# A nanobody against an ALF repeat-containing protein

The target is an ALF repeat-containing protein from *Streptomyces tauricus*.

Target sequence: MPAPPSAAASTTNSTATLDDDEDELNDLRVAIAQLISLPQAGSEVEEKGRAALHGTVEDMRAFLDTGYRLAQAQDDRVALAQLHSKPDTSPELKEAVRAILRTSDPEEMRWFLEVGQYEVDQ

Starting nanobody, numbered sequentially along its chain: QVQLVESGGGSVQAGGSLRLSCAASGSTDSLRVMGWFRQAPGKEREGVAALFTRSGLKYYADSVKGRFTVSLDNAKNTVYLQMNSLKPEDTALYYCAATTRAWGFSLKETPDYYWGQGTQVTVSA

Backbone model:
Amino acid sequence: MPAPPSAAASTTNSTATLDDDEDELNDLRVAIAQLISLPQAGSEVEEKGRAALHGTVEDMRAFLDTGYRLAQAQDDRVALAQLHSKPDTSPELKEAVRAILRTSDPEEMRWFLEVGQYEVDQ
Amino acid sequence: QVQLVESGGGSVQAGGSLRLSCAASGSTDSLRVMGWFRQAPGKEREGVAALFTRSGLKYYADSVKGRFTVSLDNAKNTVYLQMNSLKPEDTALYYCAATTRAWGFSLKETPDYYWGQGTQVTVSA
Repeated sequence: MPAPPSAAASTTNSTATLDDDEDELNDLRVAIAQLISLPQAGSEVEEKGRAALHGTVEDMRAFLDTGYRLAQAQDDRVALAQLHSKPDTSPELKEAVRAILRTSDPEEMRWFLEVGQYEVDQ
Repeated sequence: QVQLVESGGGSVQAGGSLRLSCAASGSTDSLRVMGWFRQAPGKEREGVAALFTRSGLKYYADSVKGRFTVSLDNAKNTVYLQMNSLKPEDTALYYCAATTRAWGFSLKETPDYYWGQGTQVTVSA
């Protein structure tokens, strides 16, 4: 799973030039837009990401720092529930989904949706 | 830091069983995956079995499915590998491995793991 781009932490203690501020703002927007565009992005990532894009620099940083991971985890829970509900999902795969959802660890859910489900003994 | 200590290796005839143990110590709360790799002489190290410490999900190499079982005792921070119906092809140095990262896990790769010293398993025909 690709990690979200790290929000650029400005270490300047001075009034940065407008060009520096504009460059940071554009970087934040690009990072958020990239996350919304990922194939795994569901309705929560889209909603929270678009809200951040329409918000302040602080809103954008908050989304990149923590908001994306929480939103993606929620979308992943939905995707896992859908996988569990499919008629063609094997009993072994359903059991694996239940195990993952029981703890709902964001990293394990992401990995399972991309890789782990295809390696469950069916 | 995490330290891993294996035990339980030895010699057995084909068809026999062995149980490997790996005790973890140190910062064990951060571990996300624990498992076993093996390396036969002249061959690349390969993943054998793994267990996700939070979800309990288990994965096995195709060559050992149905014969080997990985398990975890959380109270003792010890992962086990029960090896049944052993074959001469299972002869190898078996390594315990653990990582703090769930992402990127694959039995076919050697991710950044903490490693034990290895314990020898020898299966005679």

All structures and outcomes here are computed predictions, untested by experiment.

## 1. F52Y and R101K

The first mutant combines F52Y in CDR2 with R101K in CDR3, and ranks far worse than the starting design, which remains the template. In the template, F52 rests against target E108 and W111, while R101 forms a salt bridge with target E107. The mutant has no reliable pose, so either the added hydroxyl or lysine's shorter reach could be responsible.

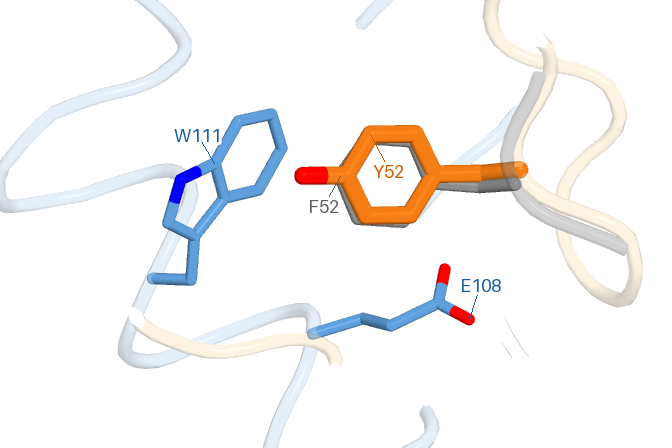
F52Y beside target E108 and W111, with the old side chain gray, the new one orange and target residues blue. Here and below, any dashes link polar atoms that lie close in one sampled model; the description keeps to bonds found in a majority of the models.

## 2. R54H and G104V

Pairing R54H in CDR2 with G104V in CDR3 also gives a far worse ranking. Template R54 pairs with target D105, and G104 grazes target W111. The mutant cannot be placed with confidence. Histidine, mostly neutral, would probably lose the salt bridge, and valine may crowd the tryptophan.

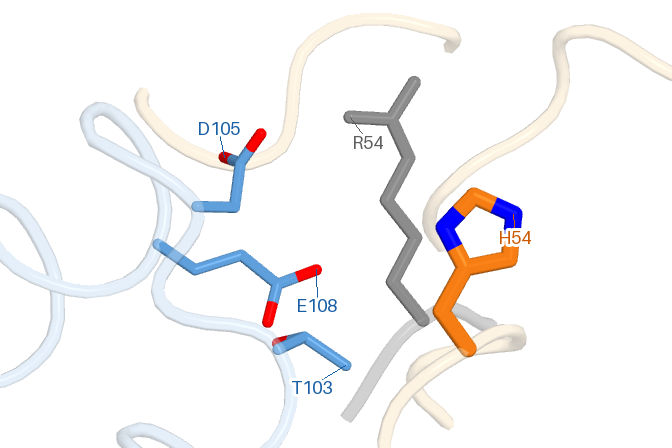
R54H near target T103, D105 and E108.

## 3. R32A and R54K

With R32A in CDR1 and R54K, the design ranks far worse. Template R32 bridges target D105 and E107, sharing D105 with binder R54. Alanine removes one charge from this acidic patch and lysine shortens the other's reach, a plausible explanation that the uncertain pose cannot confirm.

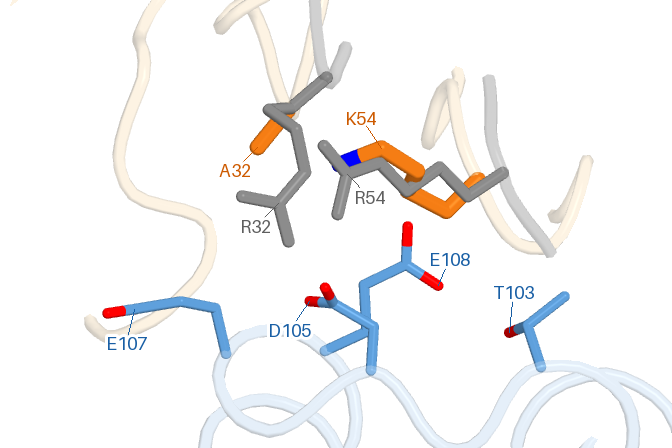
R32A and R54K with target T103, D105, E107 and E108.

## 4. F52Y and R54K

Recombining F52Y and R54K yields another mutant that ranks far worse. Both substitutions are conservative, keeping a ring for target W111 and a positive charge for target D105, yet no dependable pose emerges. Exact side-chain geometry may matter, although neither substitution is tested alone.

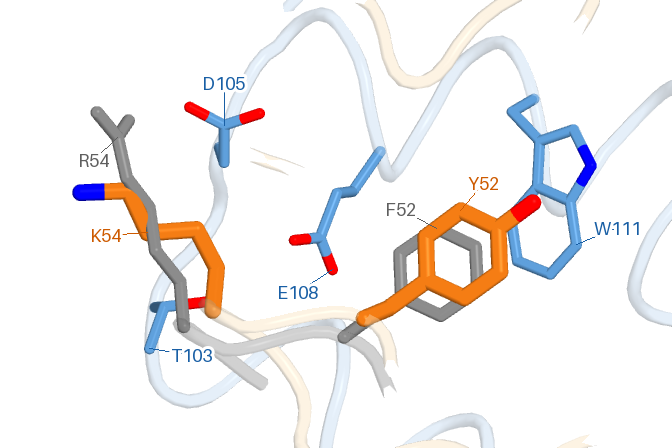
F52Y and R54K with target T103, D105, E108 and W111.

## 5. R32K and S55I

The mutant carrying R32K and, in CDR2, S55I ranks far worse. Template S55 lies against target I100 and hydrogen-bonds to target E108. Isoleucine cannot make that bond, and lysine may span two carboxylates less readily than arginine. Both are inferences, since the mutant's placement is unresolved.

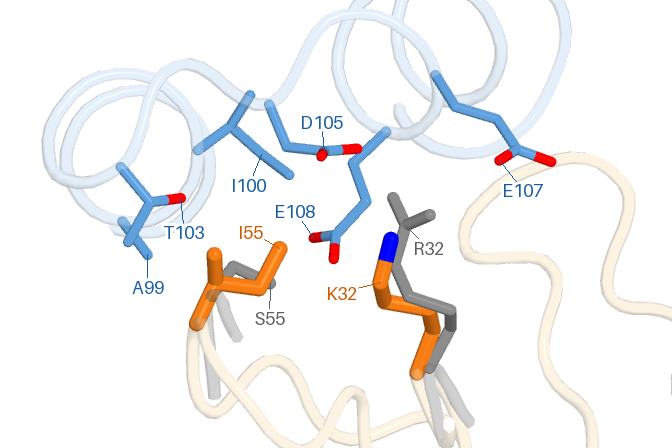
R32K and S55I laid onto the template's pose, near target I100, D105, E107 and E108.

## 6. Y59F and S106A

Y59F in CDR2 and S106A in CDR3 together rank better, and this mutant becomes the template. Without its hydroxyl, binder residue 59 loses its packing and hydrogen bond with the backbone of target G116, but stays against target W111 and E119 and reaches V120. Binder S106 had no steady contact, whereas A106 makes a backbone hydrogen bond to target E119.

Elsewhere, binder R32, R54 and L57 gain packing against target E107, D105 and A99 respectively, while binder W103 loosens its hold on target E107 and W111. The interface appears to resettle, and either substitution could be the cause.

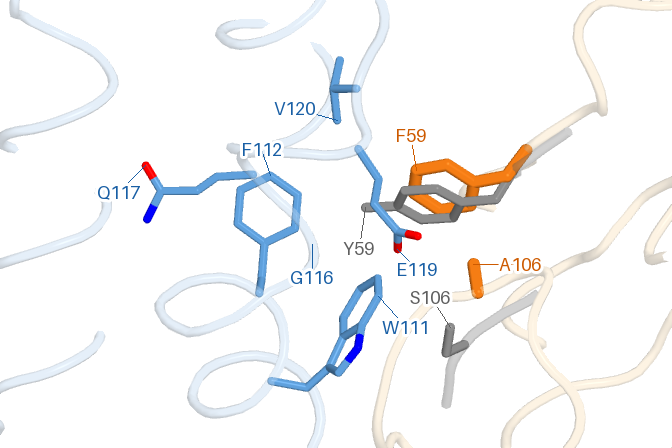
Y59F and S106A among target W111, G116, E119 and V120.

## 7. T100K and A102R

Two CDR3 substitutions, T100K and A102R, leave the design ranking far worse than the new template. T100 only brushes target E107, but A102 makes a backbone hydrogen bond to it and nestles against both it and target W111. No credible pose results. Although positive charge would seem to suit an acidic surface, these long side chains may not fit.

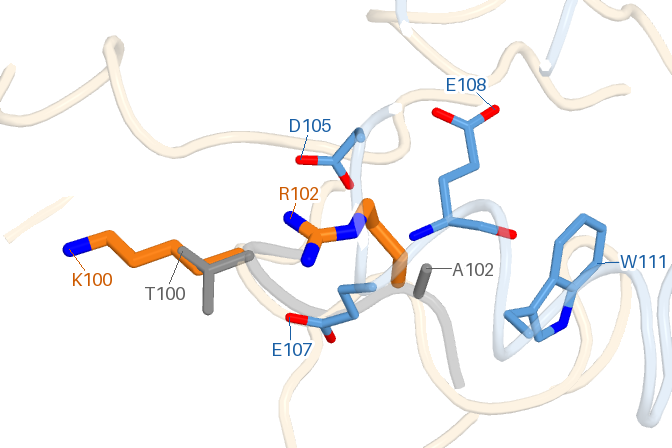
T100K and A102R laid onto the template's pose, beside target D105, E107, E108 and W111.

## 8. R32A and G104P

R32A returns alongside G104P, and the ranking is far worse. Alanine cannot form the salt bridges to target D105 and E107. Template G104 hydrogen-bonds through its backbone to target W111, an arrangement that proline's rigid ring could distort. With no trustworthy pose, both explanations remain open.

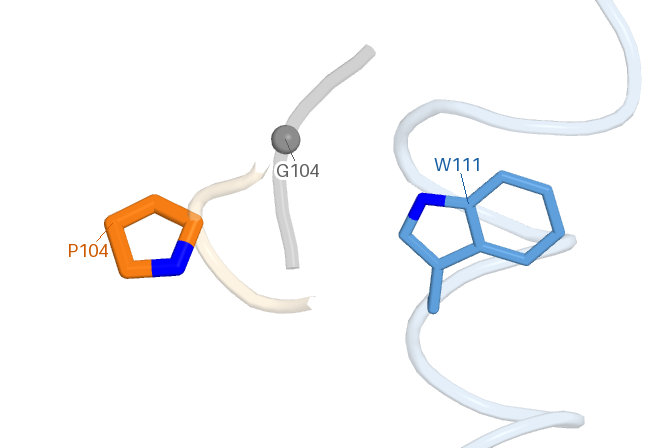
G104P laid onto the template's pose, next to target W111.

## 9. R32N and S55V

A mutant with R32N and S55V likewise ranks far worse, and its position on the target is uncertain. Asparagine lacks the length and charge of R32. Valine, like isoleucine earlier, puts a branched hydrocarbon where serine fits against target A99 and I100 and bonds to E108, so a small polar residue may be preferred there.

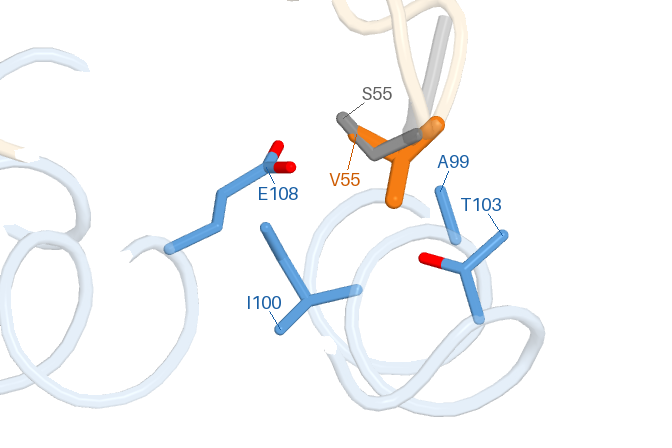
S55V laid onto the template's pose, with target A99, I100, T103 and E108.

## 10. W103M and A106Y

Introducing W103M and A106Y into CDR3 makes the ranking far worse. In this template W103 only skims target W111, while A106 supplies the backbone bond to target E119. Tyrosine's bulk might disturb that bond, but the mutant lacks a reliable pose and methionine may also contribute.

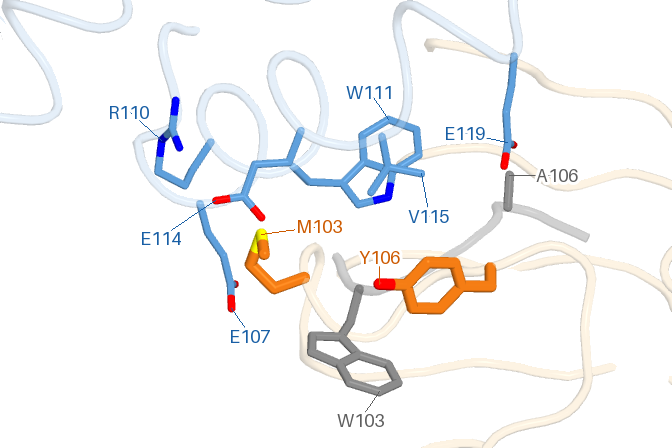
W103M and A106Y near target E107, W111, V115 and E119.

## 11. A102P and F105L

The CDR3 pair A102P and F105L ranks better and is carried forward as the template. Proline gives up alanine's contacts with target E107 and only grazes target W111. Leucine keeps phenylalanine's contact with target E119 but not with V115.

Binder W103 regains packing against target E107 and W111, while binder R101 loses its salt bridge and R32 and R54 lose some packing. With so much surrendered, the contacts do not readily explain the improvement.

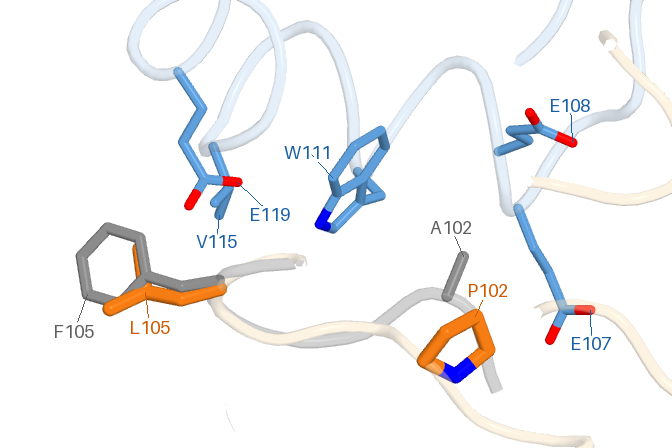
A102P and F105L with target E107, W111, V115 and E119.

## 12. P102A and G104R

The reversion P102A, joined by G104R, ranks far worse and gives no convincing pose. Alanine at 102 served in earlier templates, so suspicion falls on arginine, which replaces the glycine whose backbone bonds to target W111. As with valine and proline, lack of room or of backbone freedom is a reasonable inference.

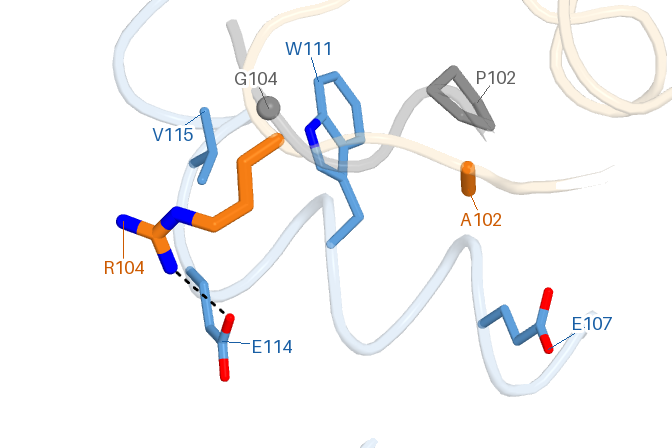
P102A and G104R beside target E107, W111, E114 and V115.

## 13. R32Y and F52W

With R32Y and F52W, the mutant ranks worse. Template R32 now forms salt bridges with target D105, E107 and E108. Tyrosine lies against the same residues and hydrogen-bonds to D105, but carries no charge. Binder W52 retains phenylalanine's partners, target E108 and W111, and binder R54 gains contacts with target D105 and E108. The extra contact may not compensate for lost charge pairing, though the larger ring at 52 could also cost something.

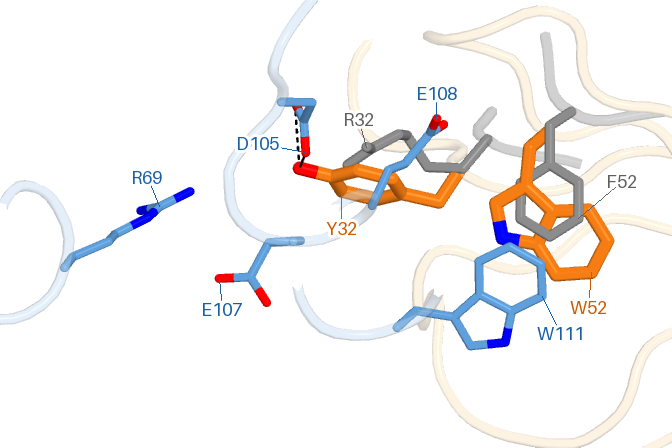
R32Y and F52W with target D105, E107, E108 and W111.

## 14. R32W and L57Q

Combining R32W with L57Q in CDR2 produces a far worse ranking. Template L57 occupies a hydrophobic patch formed by target A96, A99, I100 and F112, where glutamine's amide would probably be poorly satisfied. Tryptophan also removes the charge at binder position 32. The pose is too uncertain to separate these effects.

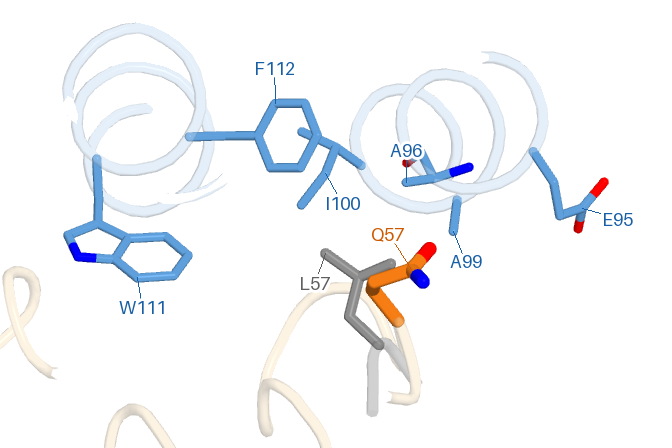
L57Q among target A96, A99, I100 and F112.

## 15. P102A and W103Q

P102A, this time with W103Q, ranks better, and both substitutions are kept. Where proline only brushed target W111, A102 packs against it and target E107, recovering the backbone hydrogen bond to E107. Glutamine gives up tryptophan's packing against target E107, E108 and W111, retaining only a light touch on W111. Binder R32, R54 and S55 gain packing against target E107, D105 and A99 respectively. A large ring at 103 thus appears dispensable, although neither substitution can take sole credit.

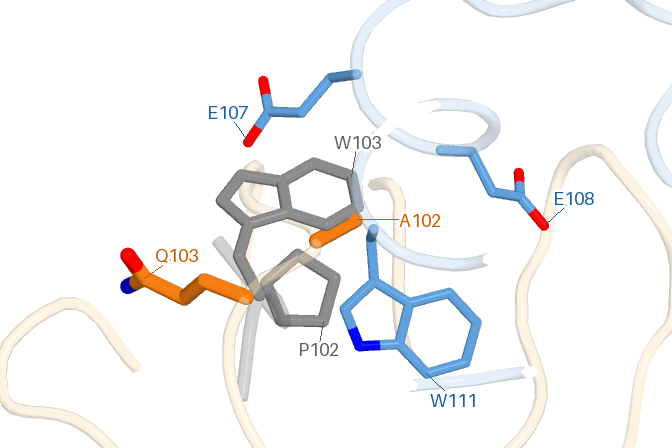
P102A and W103Q beside target E107, E108 and W111.

## The resulting design and what the target favors

Mutant 15 is the best design overall and ranks far better than the start, from which it differs by Y59F, W103Q, F105L and S106A.

Final sequence: QVQLVESGGGSVQAGGSLRLSCAASGSTDSLRVMGWFRQAPGKEREGVAALFTRSGLKFYADSVKGRFTVSLDNAKNTVYLQMNSLKPEDTALYYCAATTRAQGLALKETPDYYWGQGTQVTVSA

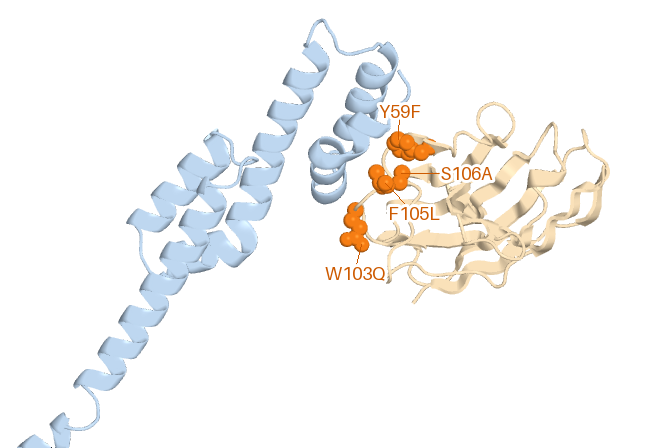
The final complex, with the target pale blue, the binder pale orange and side chains that differ from the start as orange spheres.

In this confidently predicted interface, binder R32, R54 and R101 form salt bridges at the acidic patch of target D105 and E107, and binder framework K65 pairs with target D121. The predictions favor keeping these arginines: every mutant replacing one ranks worse, even with lysine, though always alongside a second substitution.

In the binder's CDR2, they favor phenylalanines at 52 and 59 against target W111, a small hydrogen-bonding serine at 55 for target E108, and leucine at 57 for the hydrophobic patch around target I100 and F112.

In CDR3, they favor small residues at 102, 104 and 106, which make backbone hydrogen bonds to target E107, W111 and E119 respectively. Proline is tolerated at 102, and neither 103 nor 105 needs to be aromatic. Within the limits of paired substitutions, the changes to avoid are removing the arginines, enlarging 52, branching 55, making 57 polar, replacing G104, and putting large side chains at 102 or 106.